Biochemist: A phenylalanine sits among the largely charged helical residues of this site, on a DUF4164 family protein from Bradyrhizobium.

The target sequence is: MPETLQEQLDHVEREIEQYIEFEKAERTRFNHESPLWTAEDRIEWQETQSDIAQRLRELFEIRDALRGQLDQ

The starting nanobody, numbered sequentially, is: EVQLVESGGGLVQPGGSLTLSCAASGSTFSRLSMAWYRQAPGKKRELVAGITYQGVTIYMDSVKGRFTISRDNAKNSVYLQMNSLRAEDTAVYYCAAHEVDDDGDLIIYWGQGTLVTVSS

Structural biologist: All structures and binding changes here are computed, with none measured at the bench. Each variant makes swaps in the best nanobody so far, the baseline, and is compared with it.

Biochemist: What does H98A+V100S+L106F do?

Structural biologist: Predicted affinity falls. In the baseline's CDR3, H98 rests on target F22 and A25, L106 meets target K24 and A25, and V100 has no steady partner. Alanine may sacrifice packing, but the variant has no reliable pose to confirm that.

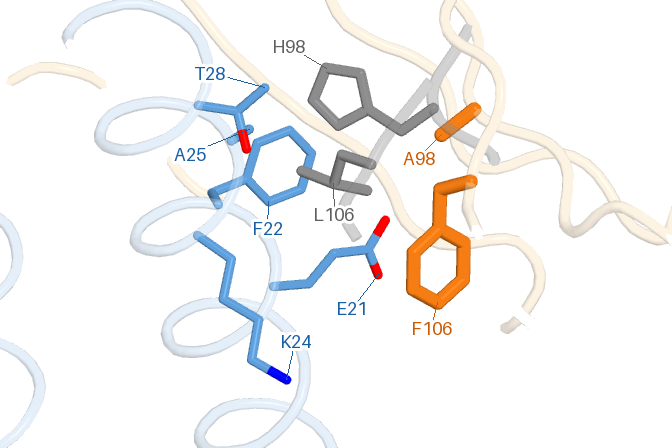
Binder L106F+H98A overlaid near target F22, K24 and A25, with old side chains gray, new ones orange and target residues blue. Dashes in these pictures mark polar contacts in a single prediction; the description keeps to bonds found in a majority of the models.

Biochemist: And I58N+L106V?

Structural biologist: The modelled interaction gets weaker, and placement is uncertain. CDR2's I58 lies against target Y19 and F22, rings that probably suit polar asparagine less well. Valine also shortens binder position 106.

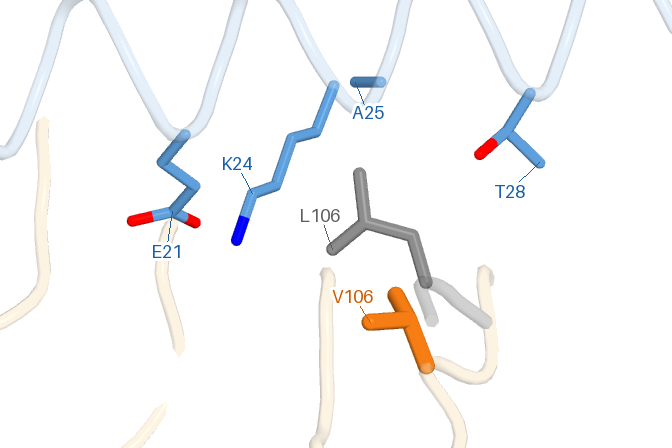
Binder L106V overlaid beside target K24 and A25.

Biochemist: What about Q54P+V56G+I58L?

Structural biologist: Predicted affinity rises, making this the baseline. In CDR2, P54 keeps the contact with target R14 and adds E15. Binder G56 trades valine's packing on target E15 and Q18 for a backbone hydrogen bond to E15, while position 58 moves from target Y19 and F22 to I52. Binder R31 gains a backbone bond to target Q18. Proline and glycine may reshape the turn, though no swap is isolated.

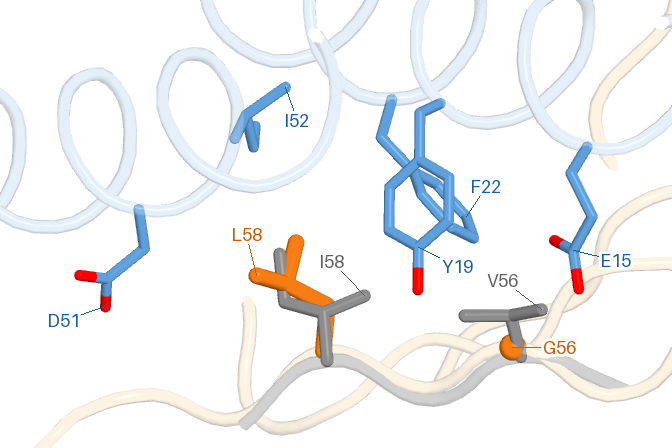
Binder I58L+V56G with target E15, Y19, F22 and I52.

Biochemist: How does L32V+G56R+Y59W fare?

Structural biologist: Predicted affinity falls sharply, with no dependable pose. Binder L32 and Y59 only graze target Q18 and D51. Arginine might disrupt the turn that lets G56 bond to target E15, despite the complementary charge.

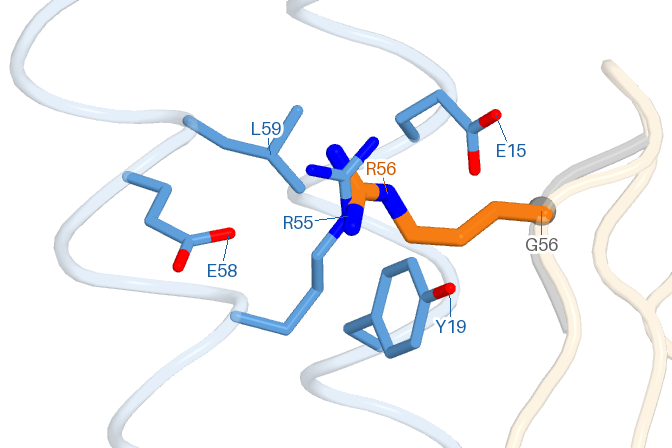
Binder G56R overlaid near target E15 and Y19.

Biochemist: And I51W+T52W+P54A?

Structural biologist: It is computed to be strongly unfavorable. Binder I51 brushes target F22, P54 meets target R14 and E15, and T52 nestles among target E15, Q18, Y19 and F22. Tryptophan probably overfills that space, though the new arrangement is unresolved.

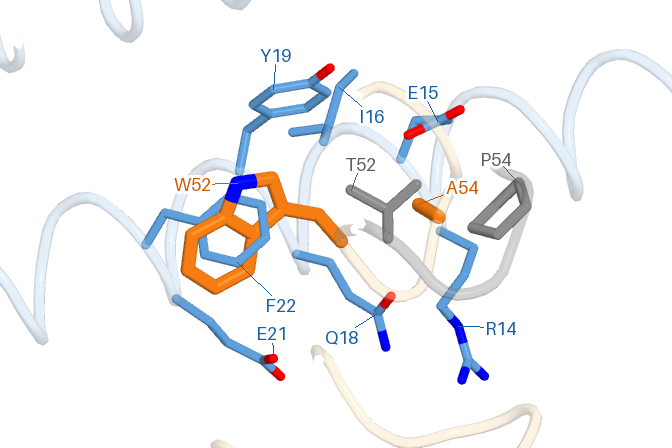
Binder T52W+P54A overlaid near target R14, E15, Q18 and F22.

Biochemist: What happens with G55R+H98W+G104Y?

Structural biologist: Predicted affinity is much lower, and the pose unclear. Binder G55 skims target E15, and G104 makes a backbone bond to target K24. Added bulk there, or where H98 meets target F22, could crowd the helix.

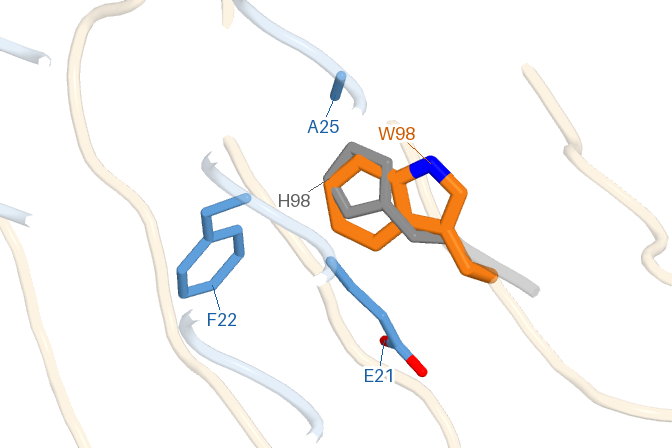
Binder H98W overlaid beside target F22 and A25.

Biochemist: And I51Y+T57I?

Structural biologist: The modelled interaction gets far weaker, leaving no trustworthy placement. Binder T57 has a backbone bond to target Y19. Isoleucine there, or a ring at 51 near target F22, might distort CDR2.

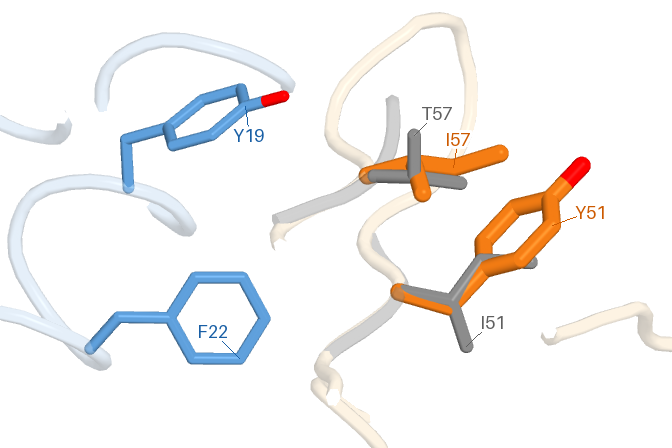
Binder T57I+I51Y overlaid near target Y19 and F22.

Biochemist: What about M34V+V100Y?

Structural biologist: Predicted affinity is lower. CDR1 position 34 grazes target F22 either way. In this baseline V100 packs against target E21, whereas tyrosine only brushes E21 and K24, suggesting the compact side chain fits better.

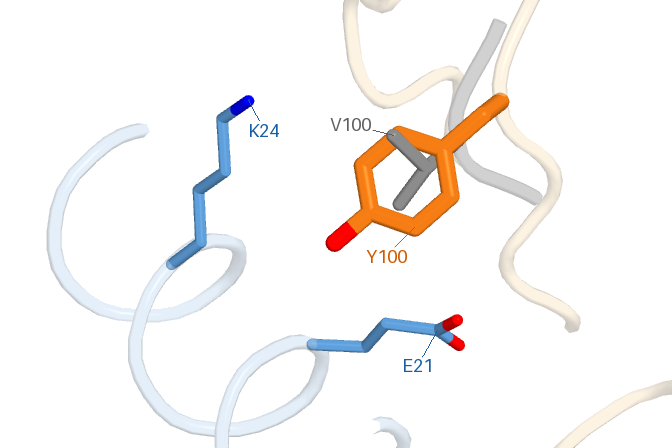
Binder V100Y beside target E21 and K24.

Biochemist: How about Y53F+H98T?

Structural biologist: Predicted affinity falls steeply. Binder Y53 lies against target R14 and Q18, with a backbone bond to Q18 that phenylalanine could in principle keep. Threonine may lose H98's packing on target F22, but without a credible pose the cause stays open.

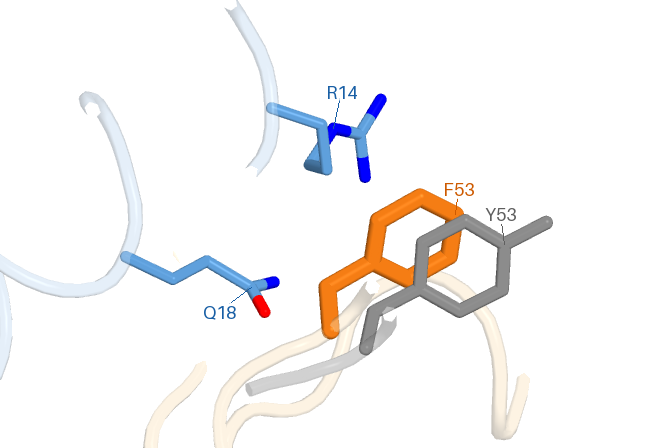
Binder Y53F overlaid near target R14 and Q18.

Biochemist: And S33N+L58I+H98G?

Structural biologist: That is computed to be very unfavorable, with the new contacts unknown. CDR1's S33 hydrogen-bonds to target E21 while tucked against Q18 and F22, so asparagine may be too large. Glycine removes H98's ring, and isoleucine alters the branching beside target I52.

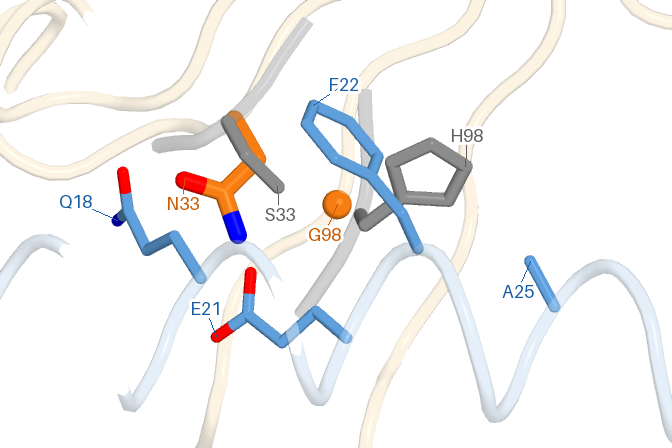
Binder S33N+H98G overlaid near target Q18, E21 and F22.

Biochemist: What does T57V+L58I give?

Structural biologist: Much lower predicted affinity, and no settled pose. These binder positions meet target Y19 and I52. Valine keeps threonine's shape but lacks its hydroxyl, which might support the loop; the backbone bond to Y19 alone doesn't explain the result.

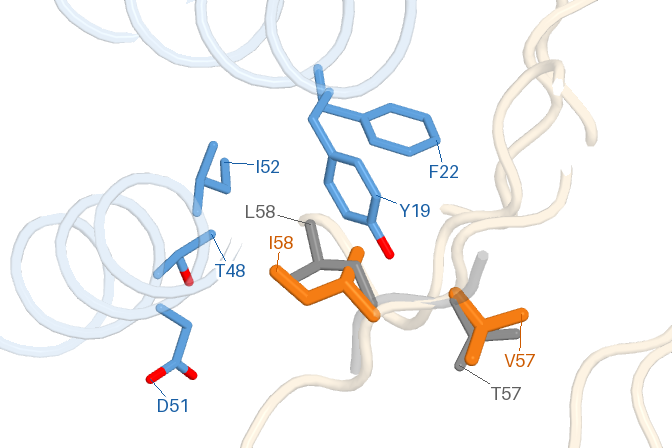
Binder L58I+T57V overlaid near target Y19, F22 and I52.

Biochemist: And S33F+G55E?

Structural biologist: The modelled interaction gets much weaker, and its geometry is uncertain. Phenylalanine cannot replace serine's hydrogen bond to target E21, and glutamate at binder position 55 could repel target E15.

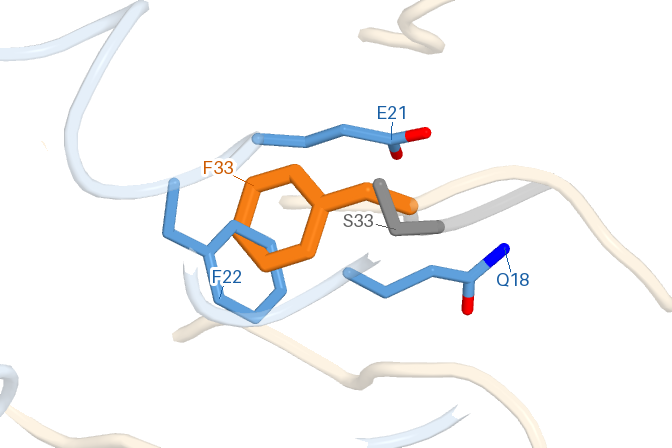
Binder S33F overlaid beside target Q18, E21 and F22.

Biochemist: What of I51M+P54R+G56F?

Structural biologist: Predicted affinity falls a long way, with no reliable placement. Binder I51 hardly meets the target, so I suspect the loss of proline and glycine from the turn against target R14 and E15.

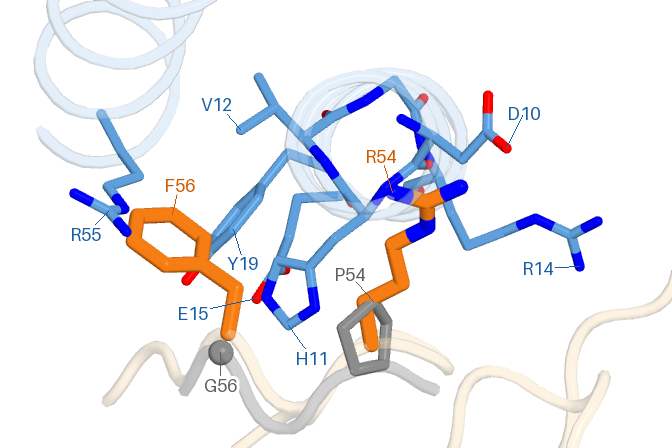
Binder G56F+P54R overlaid near target H11, R14 and E15.

Biochemist: And Y53S+L58I?

Structural biologist: Predicted affinity rises sharply, and this becomes the baseline. Binder S53 gives up tyrosine's packing but keeps the backbone bond to target Q18 and adds a side-chain hydrogen bond to it. Binder I58 reaches target F22 and D51 as well as I52. Since L58I also appears in losing variants, serine's pairing with the amide is a tempting explanation, but neither swap is tested alone.

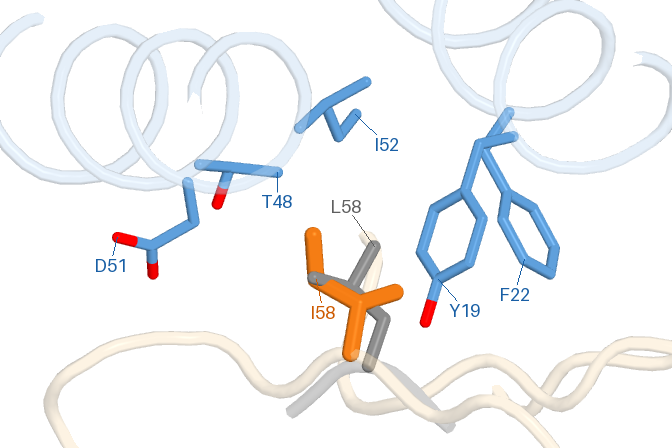
Binder L58I with target F22, D51 and I52.

Biochemist: How does R31S+S33T+L106G do?

Structural biologist: It is computed to be highly unfavorable, with no clear pose. Glycine removes the leucine lying on target E21, K24 and A25. Threonine may crowd binder position 33, and replacing R31 could disturb its backbone bond to target Q18.

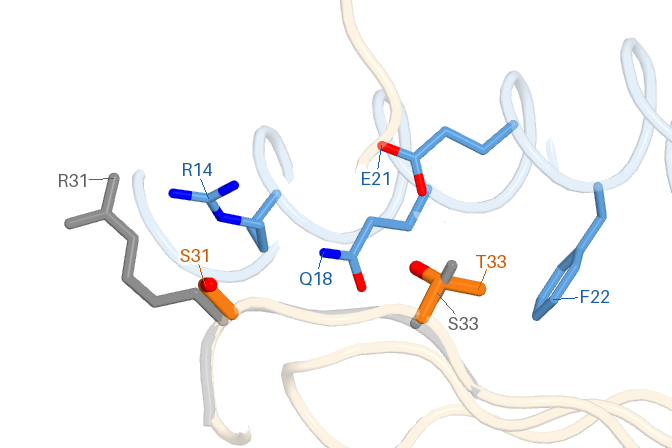
Binder S33T+R31S overlaid near target Q18, E21 and F22.

Biochemist: And T52P+P54D?

Structural biologist: Predicted affinity is far lower, and placement doubtful. Binder T52 now hydrogen-bonds to target E15, which proline's side chain cannot do. Aspartate may also repel that glutamate.

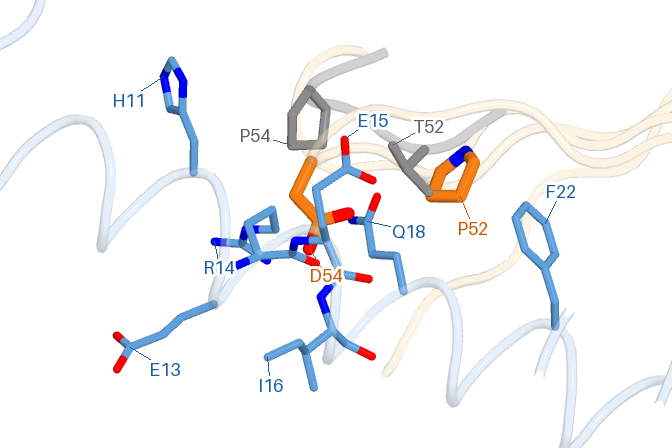
Binder T52P+P54D overlaid near target R14, E15 and Q18.

Biochemist: What about L32V+A35S+G104A?

Structural biologist: The modelled interaction gets far weaker. Binder position 32 loses its faint contact with target Q18, while 35 and 104 still graze target F22 and K24. Yet the pose shifts, and target Q18 loses its backbone bond with binder R31 and its packing with S33. These peripheral positions may help hold the loops in place.

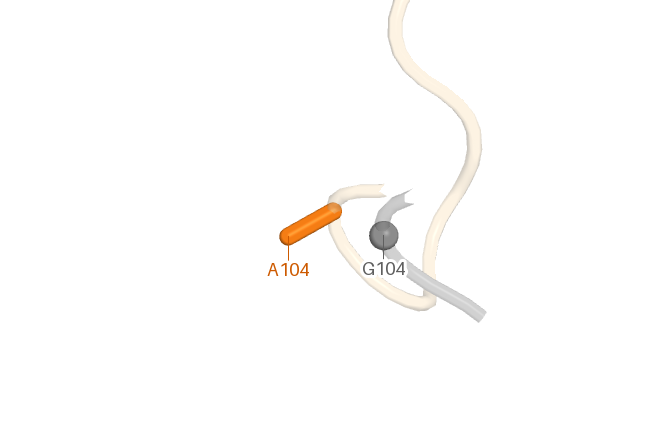
Binder G104A, with no target residue close enough to draw.

Biochemist: And T52Y+P54R+T57I?

Structural biologist: Predicted affinity falls heavily, without a dependable pose. Tyrosine probably cannot fit T52's niche, arginine could repel target R14, and isoleucine may unsettle the backbone bond to target Y19.

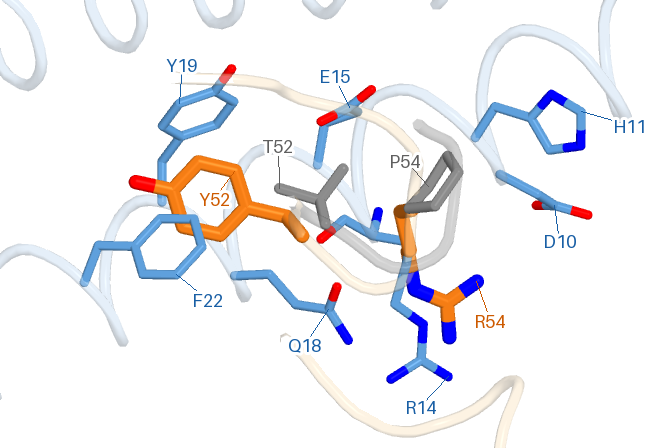
Binder T52Y+P54R overlaid near target R14, E15, Q18 and Y19.

Biochemist: Which design comes out best overall?

Structural biologist: The one carrying Y53S+Q54P+V56G, with position 58 back to isoleucine. Its predicted affinity is much higher than the start's, though the interface is modelled with only moderate confidence.

Its sequence is: EVQLVESGGGLVQPGGSLTLSCAASGSTFSRLSMAWYRQAPGKKRELVAGITSPGGTIYMDSVKGRFTISRDNAKNSVYLQMNSLRAEDTAVYYCAAHEVDDDGDLIIYWGQGTLVTVSS

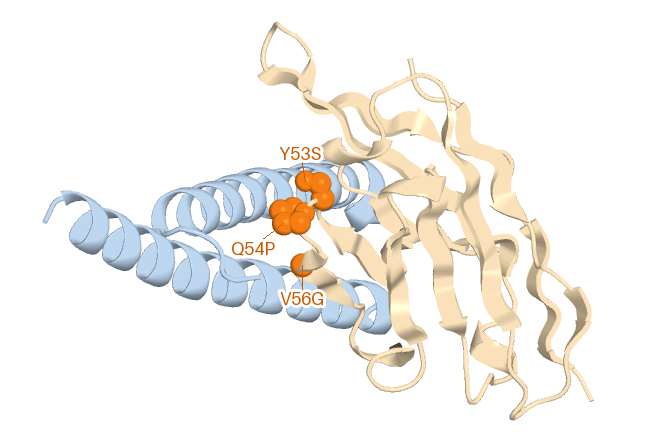
The whole final complex, with the target pale blue, the binder pale orange and side chains differing from the start as orange spheres.

Biochemist: So what does this target want from a binder?

Structural biologist: The predictions favor small hydroxyl side chains against its helix: binder S33, T52 and S53 bonding to target E21, E15 and Q18, respectively. They favor a compact CDR2 turn with P54 and G56, and backbone bonds from binder R31, G56 and T57 to target Q18, E15 and Y19. Binder I58 and H98 cover the target's F22 ring, while aliphatic V100 and L106 rest on target E21, with L106 extending to K24 and A25.

They disfavor variants that put bulk at binder positions 33, 52 or 56, add charge to the turn, replace T57 or H98, or trim L106. Because the swaps come in groups, each of these preferences remains an inference.